Researcher: The target is a phosphopantetheine-binding protein from Corynebacterium, possibly just one domain of it. The site is a largely helical face mixing charged and hydrophobic side chains, and the binder is an antibody Fv.

Target: MTAQRDRVAEFVCEILYIDDEDLIDGDDTDLREFGLDSVRFMMLLDALELTGEEGVVQRIFAVPTIRTLVEETCRR

Starting design: VH: QVQLQQSRAELARPGASVKMSCKASGYISKYARFQWVKQRPGQALEWIGYIYPDDGSTKNNQKFKDKATLTADKSSSTAYMQLSSLTSDDSAVYYCARRSPLSDYWGQGTTLTVSS VL: DIVLTQSPAILSVTPGDSVSLSCRASQSVLLVLHWYQQRSHESPRLLITYTTLRFSGIPSRFSGNGSGTDFTLNINSVETEDFGMYFCQQSFHGPVTFGGGTKLEIK

This is the structural model for those sequences.
């Protein structure tokens, strides 16, 4: 468990109004199940400093999970 | 109730350095970041950078790269900003804010006056 | 760096008037545009985040709209407590930048 993963998970849970228990598939939980609309999606990307590059946005949009978010934060 | 208390006003000479602090009290996520902004009288805010106190990582405005150094002590929930090689252009009010996606708390500001 | 241009610079109104403040970005920031209020001698206060979301505790007379490069803050029926400076801020492109502000003052 890394500090980066824990930060990502906490921001996800804050933005979507969920708890760790709601992540039934762990880091592979499909975040669209929790009302991830365009505004909340941009809020997540902004909070994680993942804005400004279309390739990053597109990869996360395709597979919107904590695992994808963590991978993109580490790539930067 | 989250409250941010910033250190007292500073008077400094050109060429000196100052270090100001921002202490958060009350509960907020340990992953919330401290943000620092500069405001000269009658002017817009300028973003200096963020620091994440949980791991000490920072993101800085390139404009302030050689001017401002951000540090934090997570055990005391306190962020620090050191400004170096001061000039009169550094005279401003400096605000800290504690941010998470759905929270935004601001300190009262610290006034820095740089004069010869 | 993204330049945010606010207009008008000064807006003089009587309490009860409805007003709109403009913020234009030098390139698209999609929806990542925020509005702050700063009353005289006070810290900034977040009003609207991500273009349209009213922040917690903000009265419903404040609303925001826009996208891309053109953004508006609306204040319906200005109250005496609303006088002060209003800044837009973007965080879509690094570094974070703020607009130059609009001063809302009593006529």
């Amino acid at each position: 468990m890394t500090a980066q993963r824990d930060r990502v998970a906490e921001f996800v849970c804050e933005i979507l109004y969920i708890d760790d228990e709601d992540l039934i598939d762990g880091d592979d939980t499909d975040l669209r199940e929790f009302g991830l609309d365009s505004v909340r999606f941009m809020m997540l990307l902004d909070a994680l400093e993942l804005t400004g590059e279309e390739g990053v946005v597109q990869r996360i949009f395709a597979v919107p999970t904590i695992r994808t978010l963590v991978e993109e934060t580490c790539r930067r | 109730q989250v409250q941010l208390q910033q250190s007292r006003a500073e008077l400094a000479r050109p060429g000196a350095s100052v270090k100001m602090s921002c202490k958060a009290s009350g509960y907020i996520s340990k992953y919330a970041r401290f943000q620092w902004v500069k405001q000269r009288p009658g002017q817009a805010l300028e973003w200096i950078g963020y620091i994440y106190p949980d791991d000490g990582s920072t993101k800085n405005n390139q404009k302030f790269k050689d001017k401002a150094t951000l540090t934090a002590d997570k055990s005391s929930s306190t962020a620090y900003m050191q400004l170096s090689s001061l000039t009169s252009d550094d005279s401003a009010v400096y605000y800290c804010a504690r941010r998470s996606p759905l929270s935004d708390y601001w300190g009262q500001g610290t006034t820095l006056t740089v004069s010869s | 760096d993204i330049v945010l241009t606010q207009s008008p610079a000064i807006l003089s109104v009587t309490p009860g008037d409805s007003v709109s403040l403009s913020c234009r970005a030098s390139q698209s920031v999609l929806l990542v545009l925020h509005w702050y209020q700063q009353r005289s001698h006070e810290s900034p206060r977040l009003l609207i985040t991500y273009t349209t979301l009213r922040f917690s505790g903000i009265p419903s007379r404040f609303s925001g709209n826009g996208s891309g490069t053109d953004f508006t803050l609306n204040i319906n029926s200005v109250e005496t407590e609303d006088f002060g400076m209003y800044f837009c801020q973007q965080s879509f492109h690094g570094p974070v930048t703020f607009g130059g502000g609009t001063k809302l003052e009593i006529k």

Modeller: All structures and binding effects here are computed from a model's view of the interface, and none is measured. Numbering is sequential along each chain. Binder residues are marked heavy or light, and the rest are the target's.

Researcher: The first round is heavy S103N, in CDR-H3, where serine grazes Glu14. Tighter or looser binding?

Modeller: Neither, really, in the prediction. Asparagine hydrogen-bonds to Glu14, but heavy Pro101 loses contact with Ala47, perhaps cancelling the gain. The starting design remains the baseline.

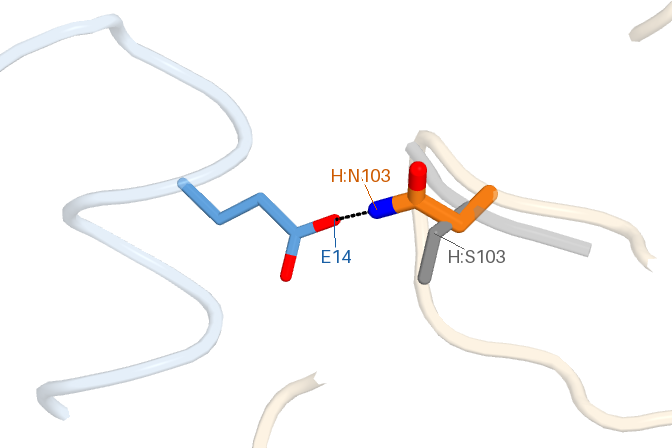
Heavy S103N beside Glu14, with the old side chain gray, the new one orange and target residues blue. Here and below, any dashes link polar atoms that lie close in one sampled model; only those that persist from model to model count as bonds in the text.

Researcher: In heavy S29F/Y31A/P101E, heavy Ser29 hydrogen-bonds to Glu10, heavy Tyr31 lies against Asp6, Arg7, Glu10 and Phe11, and heavy Pro101 against Phe11, Glu14, Ile15 and Ala47. Which way does binding go?

Modeller: Sharply downward, as predicted, with no reliable placement of the binder. Removing an aromatic ring and putting a carboxylate near Glu14 could both hurt. We keep the baseline.

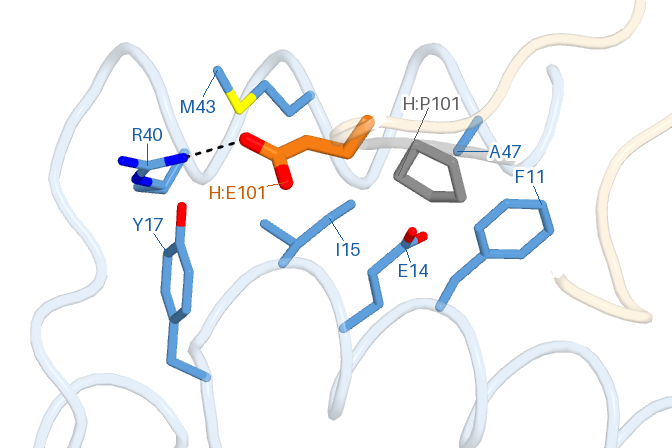
Heavy P101E among Phe11, Glu14, Ile15 and Ala47.

Researcher: Heavy D54Y/P101L with light Y50L changes that proline, heavy Asp54's salt bridge to Arg7, and a ring that touches Met43 and hydrogen-bonds to Asp46. How would you describe the impact?

Modeller: Strongly negative, the model suggests, and it finds no convincing pose. Two polar links and proline's rigidity go together, so the cause is unclear. The variant is dropped.

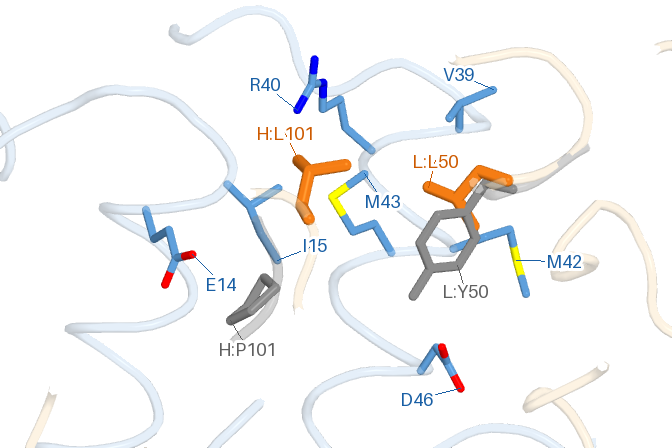
Heavy P101L and light Y50L near Glu14, Ile15, Met43 and Asp46, overlaid on the earlier pose.

Researcher: Heavy Ser57, in CDR-H2, only brushes Arg7. Tighter or looser after heavy S57D?

Modeller: Predicted binding barely moves. Aspartate forms a salt bridge with Arg76, but an exposed ion pair may hardly repay the cost of displacing water. The baseline stands.

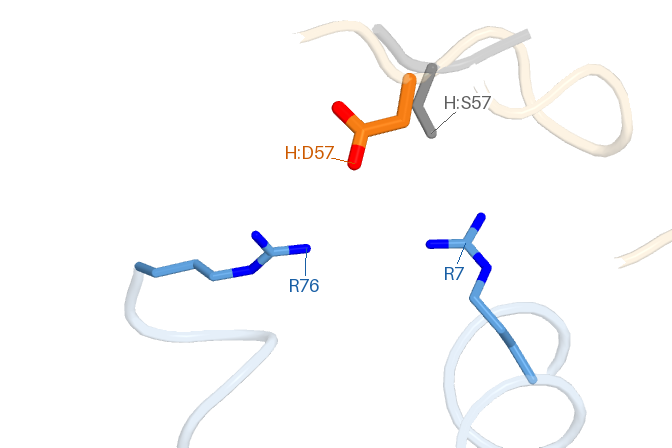
Heavy S57D near Arg7 and Arg76.

Researcher: Consider heavy L102I with light V32I/S91D. Heavy Leu102 touches Tyr17 and Met43, and its backbone bonds to Glu14. Light Val32 meets Met42 and Asp46, while light Ser91 hydrogen-bonds to Asp46 and Thr51. Which direction?

Modeller: Far downward in the model, without a trustworthy pose, so we discard it. The new aspartate may repel Asp46, though either isoleucine could also fit poorly.

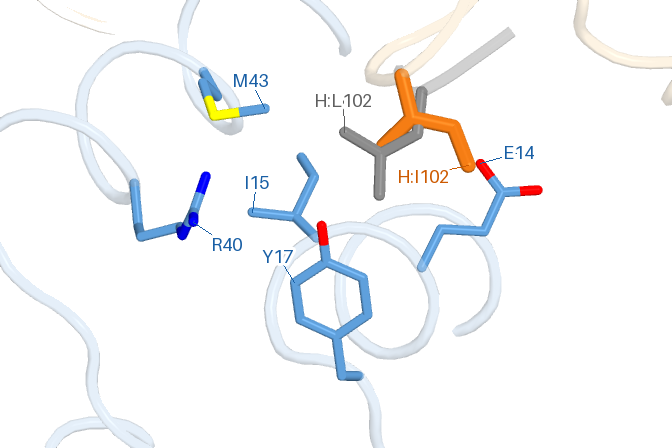
Heavy L102I near Glu14, Tyr17 and Met43.

Researcher: Heavy P101T/L102Y with light F92K alters both CDR-H3 residues and a ring resting on Met42, Thr51 and Gly52. What is the impact?

Modeller: Very negative, most likely, and the predicted pose is uncertain. Three nonpolar side chains become more polar, which plausibly disrupts packing. Nothing carries forward.

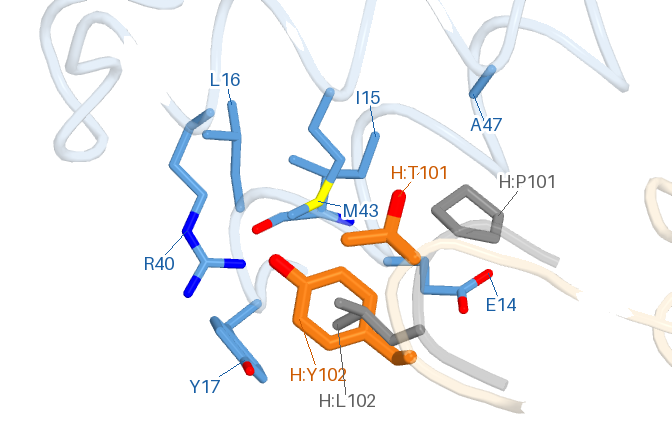
Heavy P101T/L102Y near Glu14, Ile15, Tyr17 and Met43, overlaid on the earlier pose.

Researcher: Heavy S29G/D55E with light S91D changes partners of Glu10, Arg7 and Asp46, respectively. Tighter or looser?

Modeller: Much looser, by prediction, with no dependable pose. Both variants with light Asp91 fare badly, consistent with repulsion from Asp46, although neither isolates it. The baseline stays.

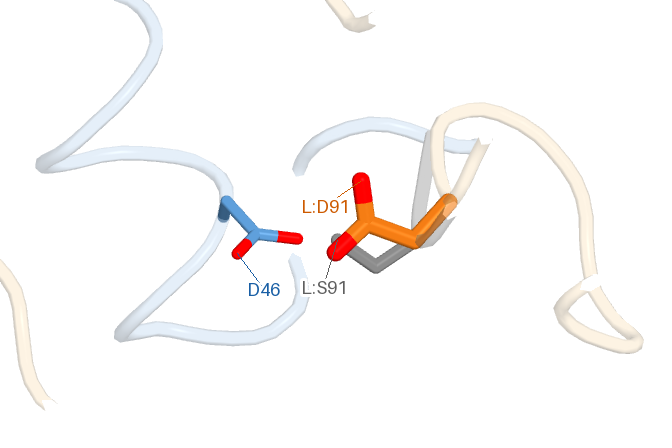
Light S91D beside Asp46.

Researcher: Now heavy S57D with light L31I/S91T. The serines sit by Arg7 and Asp46, respectively, and light Leu31, in CDR-L1, touches Val39. Which way does this push binding?

Modeller: Upward, the model says, making this the new baseline. Light Ile31 reaches both Val39 and Met42, though light Leu30 leaves Met42. Light Thr91 keeps the Asp46 bond but loses the one to Thr51, heavy Asp57 only skims Arg7, and heavy Tyr50 gains a hydrogen bond to Glu49. Since heavy S57D alone does little, the branched light-chain residues may be responsible.

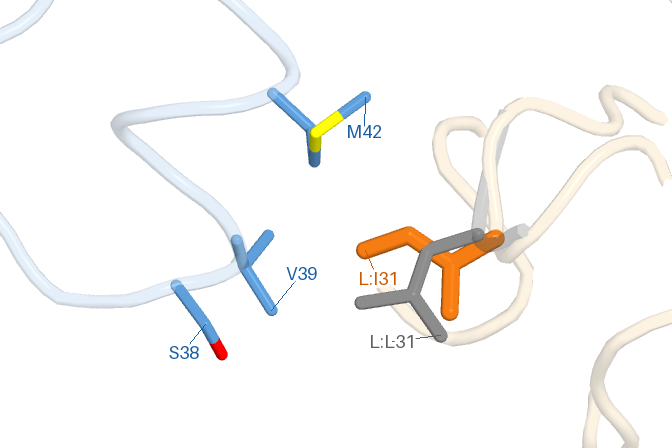
Light L31I near Ser38, Val39 and Met42.

Researcher: Heavy S100K with light I31Y/T91N replaces those two branched residues and a serine hydrogen-bonded to Glu14. What is the impact?

Modeller: Negative, in the prediction. Lysine bridges Glu10 and Glu14, and tyrosine adds a bond to Ser38's backbone. However, asparagine loses the Asp46 bond, light Leu53 leaves Val39 and light Phe92 leaves Met42. Those losses apparently outweigh the gains, so the baseline holds.

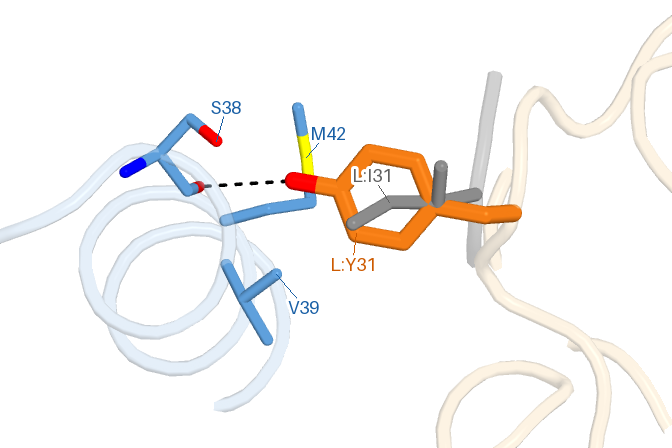
Light I31Y near Ser38, Val39 and Met42.

Researcher: In heavy Y52I/D54E with light F92Y, heavy Tyr52 lies on Arg7 and Phe11, heavy Asp54 pairs with Arg7, and light Phe92 covers Met42, Thr51 and Gly52. Tighter or looser?

Modeller: Looser, as modelled. Light Tyr92 keeps its contacts and adds a backbone bond to Gly52, but isoleucine scarcely reaches Arg7 and glutamate finds no stable partner. Heavy Leu102's bond to Glu14 also goes. The missing ring may matter most, and we set the variant aside.

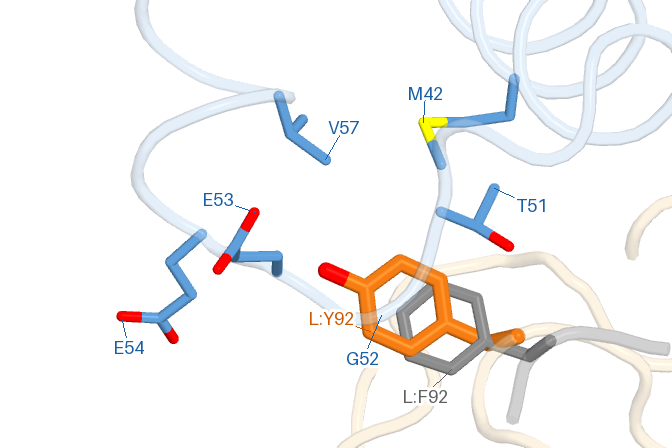
Light F92Y near Met42, Thr51 and Gly52.

Researcher: Heavy Arg33, in CDR-H1, forms a salt bridge with Glu49. Which direction for heavy R33K?

Modeller: Predicted binding rises, and this becomes the baseline. Lysine keeps the bridge. Heavy Tyr52 now lies against Glu49 and bonds to Ala47's backbone, and heavy Asp57 pairs with Arg7, though heavy Tyr50 loses its Glu49 bond. The slimmer cation probably lets its neighbours settle closer.

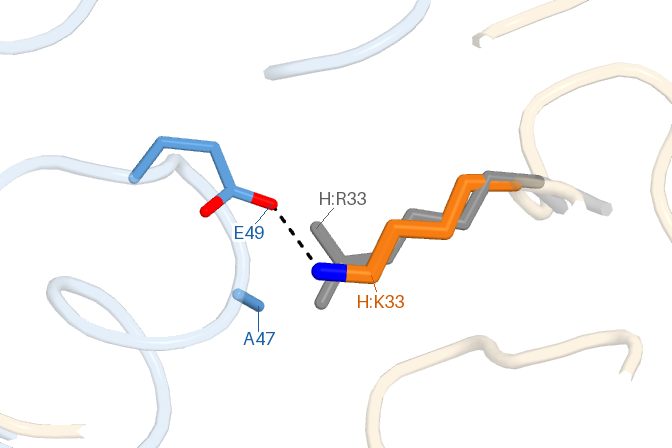
Heavy R33K near Ala47 and Glu49.

Researcher: Heavy D54S/S100T/D104E changes the aspartate paired with Arg7, the serine bonded to Glu14, and an aspartate with no consistent target contact. What is the impact?

Modeller: Positive, by prediction, so all three enter the baseline. Heavy Thr100 retains the Glu14 bond, heavy Ser54 grazes Ala3 and Arg7, and heavy Glu104 stays unengaged. Heavy Asp55 gains contact with Ala3 and Gln4, and heavy Tyr50 bonds to Arg76. With heavy Asp55 and Asp57 serving Arg7, another acid may be redundant, but no mutation can be credited individually.

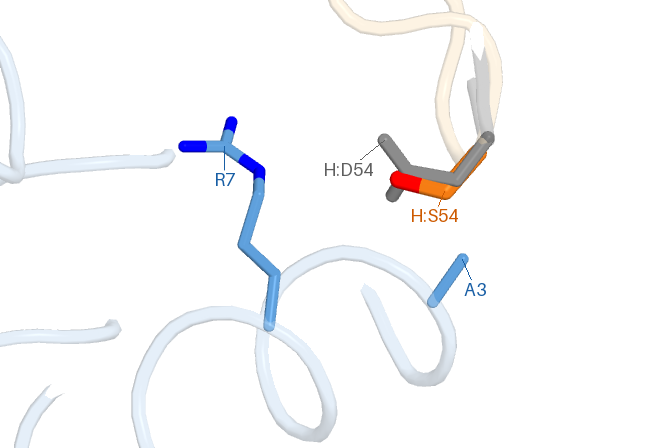
Heavy D54S near Ala3 and Arg7.

Researcher: Take heavy Y50W/P101F with light Y50Q. Heavy Tyr50 touches Glu49 and Arg76, the proline sits by Phe11 and Ile15, and light Tyr50 meets Met43 and Asp46. Tighter or looser?

Modeller: Far looser, computationally. Tryptophan bonds to Glu49 instead of Arg76, phenylalanine additionally reaches Leu44, and glutamine keeps the Asp46 bond. Yet heavy Thr100 and Leu102 both lose their Glu14 bonds, suggesting that the bulky phenylalanine displaces CDR-H3. We keep the baseline.

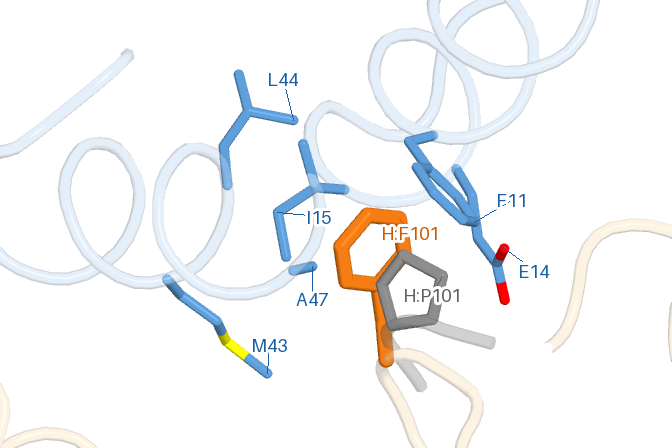
Heavy P101F among Phe11, Glu14, Ile15, Leu44 and Ala47.

Researcher: Heavy L102A with light Y50R/F92S replaces side chains lying against Tyr17, Met43 and Met42, respectively. Where does binding go?

Modeller: Steeply downward in the prediction, leaving no credible pose. Arginine might suit Asp46, but so much lost hydrophobic surface probably overwhelms that. The variant is dropped.

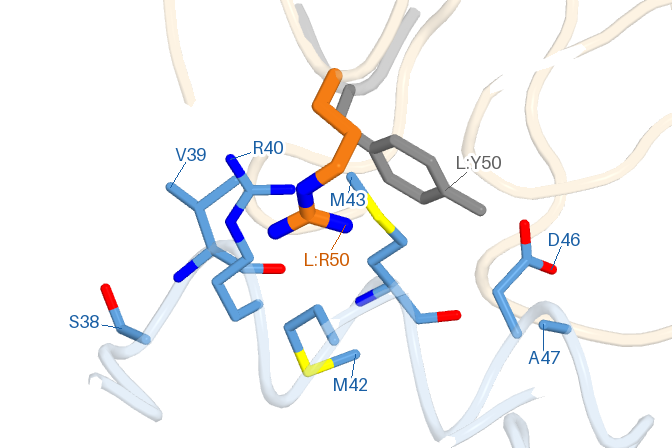
Light Y50R near Val39, Met43 and Asp46, overlaid on the earlier pose.

Researcher: In heavy D57E/L102Y with light V32T, the aspartate bridges Arg7 and Arg76, the leucine meets Glu14 and Tyr17, and the valine touches Met42 and Asp46. What is the impact?

Modeller: Negative, the model suggests. Tyrosine bonds to Arg40 and Ile15's backbone but gives up Glu14. Glutamate holds neither arginine, threonine only brushes its neighbours, and heavy Tyr52 leaves Arg7 and Phe11. The new bonds seem poor compensation, and the baseline stays.

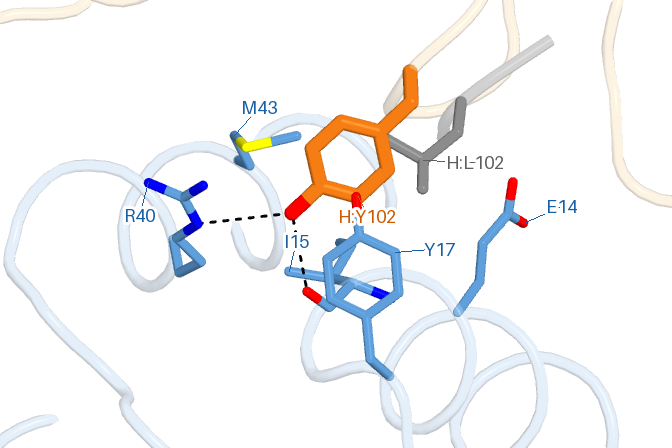
Heavy L102Y near Glu14, Ile15, Tyr17 and Arg40.

Researcher: Light Leu53, in CDR-L2, rests on Val39. Tighter or looser after light L53Q?

Modeller: Neither, as far as the prediction goes. Glutamine still touches Val39, suggesting a peripheral position that tolerates polarity. The baseline keeps leucine.

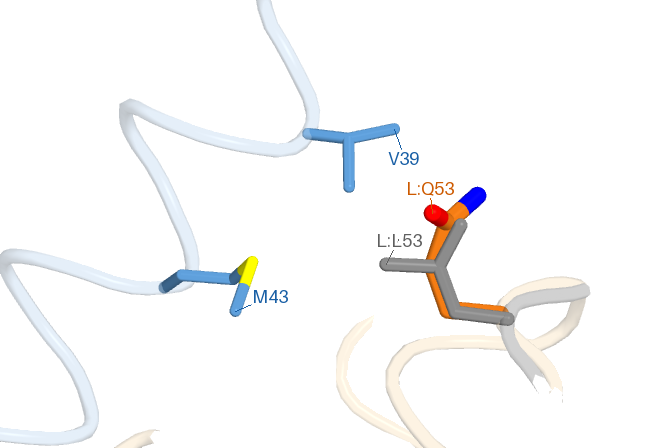
Light L53Q near Val39 and Met43.

Researcher: Heavy Y50F/Y52F with light L53I changes that leucine and removes hydroxyls from tyrosines bonded to Arg76, Glu49 and Ala47's backbone. Which direction?

Modeller: Predicted binding stays about level, as does the baseline. Both rings remain against Glu49, and heavy Phe52 keeps Arg7 and Phe11, while light Ile53 just grazes Val39. Heavy Lys33 gains bonds to the Asp46 and Ala47 backbones, possibly offsetting the losses. The rings seem more important than their hydroxyls.

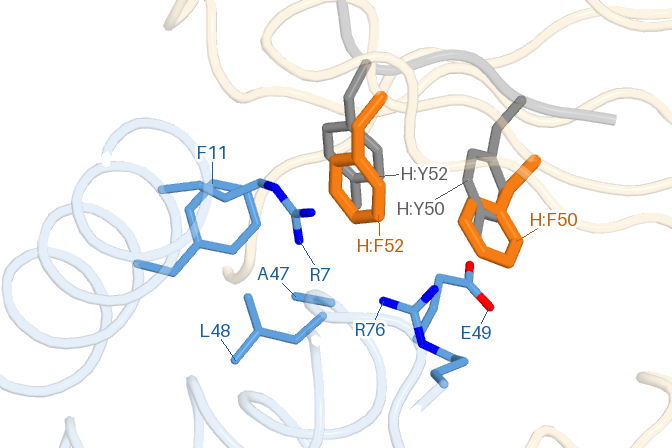
Heavy Y50F/Y52F near Arg7, Phe11, Glu49 and Arg76.

Researcher: Heavy D55V/L102G with light Y50R replaces an acid paired with Arg7, the leucine against Tyr17, and the ring on Met43 and Asp46. What is the impact?

Modeller: Severely negative, by prediction, with no well-defined pose. Losing a salt bridge and two packing side chains together could explain it. We discard the variant.

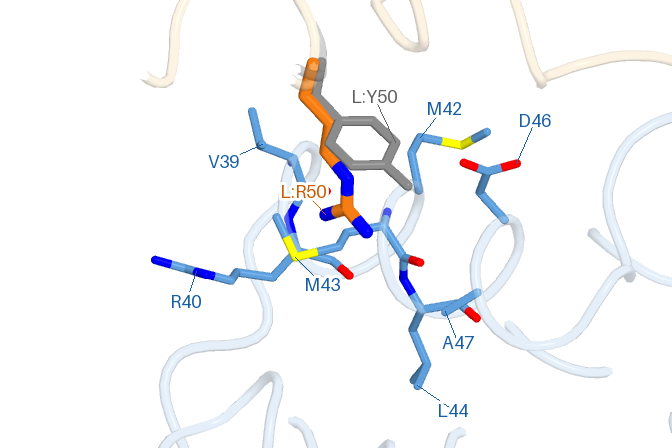
Light Y50R near Met42, Met43 and Asp46, overlaid on the earlier pose.

Researcher: Which design comes out best overall?

Modeller: The baseline carrying heavy R33K/D54S/S57D/S100T/D104E and light L31I/S91T. It has a confidently modelled interface and is predicted to bind far better than the start.

Final design: VH: QVQLQQSRAELARPGASVKMSCKASGYISKYAKFQWVKQRPGQALEWIGYIYPSDGDTKNNQKFKDKATLTADKSSSTAYMQLSSLTSDDSAVYYCARRTPLSEYWGQGTTLTVSS VL: DIVLTQSPAILSVTPGDSVSLSCRASQSVLIVLHWYQQRSHESPRLLITYTTLRFSGIPSRFSGNGSGTDFTLNINSVETEDFGMYFCQQTFHGPVTFGGGTKLEIK

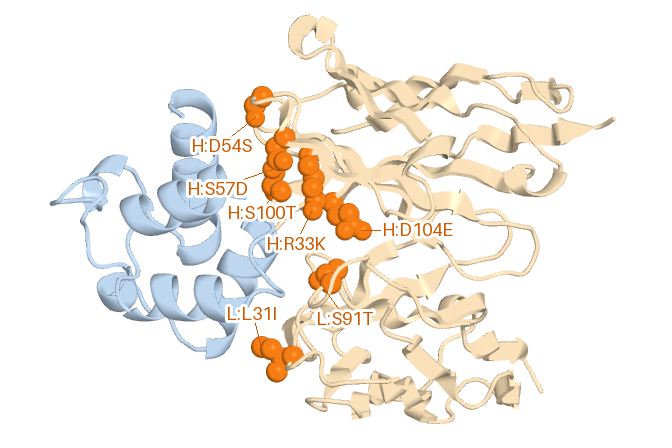
The whole final complex, with the target pale blue, the binder pale orange and changed side chains as orange spheres.

Researcher: So what does this target want from a binder?

Modeller: The predictions favor aromatic rings at heavy 31 and 52 over Arg7 and Phe11, lysine at heavy 33 for Glu49, and aspartates at heavy 55 and 57 for Arg7 and Arg76. In CDR-H3, they favor a small hydroxyl at heavy 100 for Glu14, followed by proline and leucine against Phe11, Ile15 and Tyr17. The light chain should cover Val39, Met42 and Met43 with light Ile31, Val32, Tyr50 and Phe92, and offer Asp46 hydroxyls from light Tyr50 and Thr91.

They argue against an acid at light 91 and against replacing heavy Pro101, heavy Leu102 or light Tyr50, although those changes always come in combinations. Extra polar bonds are no guarantee of better predicted binding, especially when they cost existing packing or the hold on Glu14 and Asp46.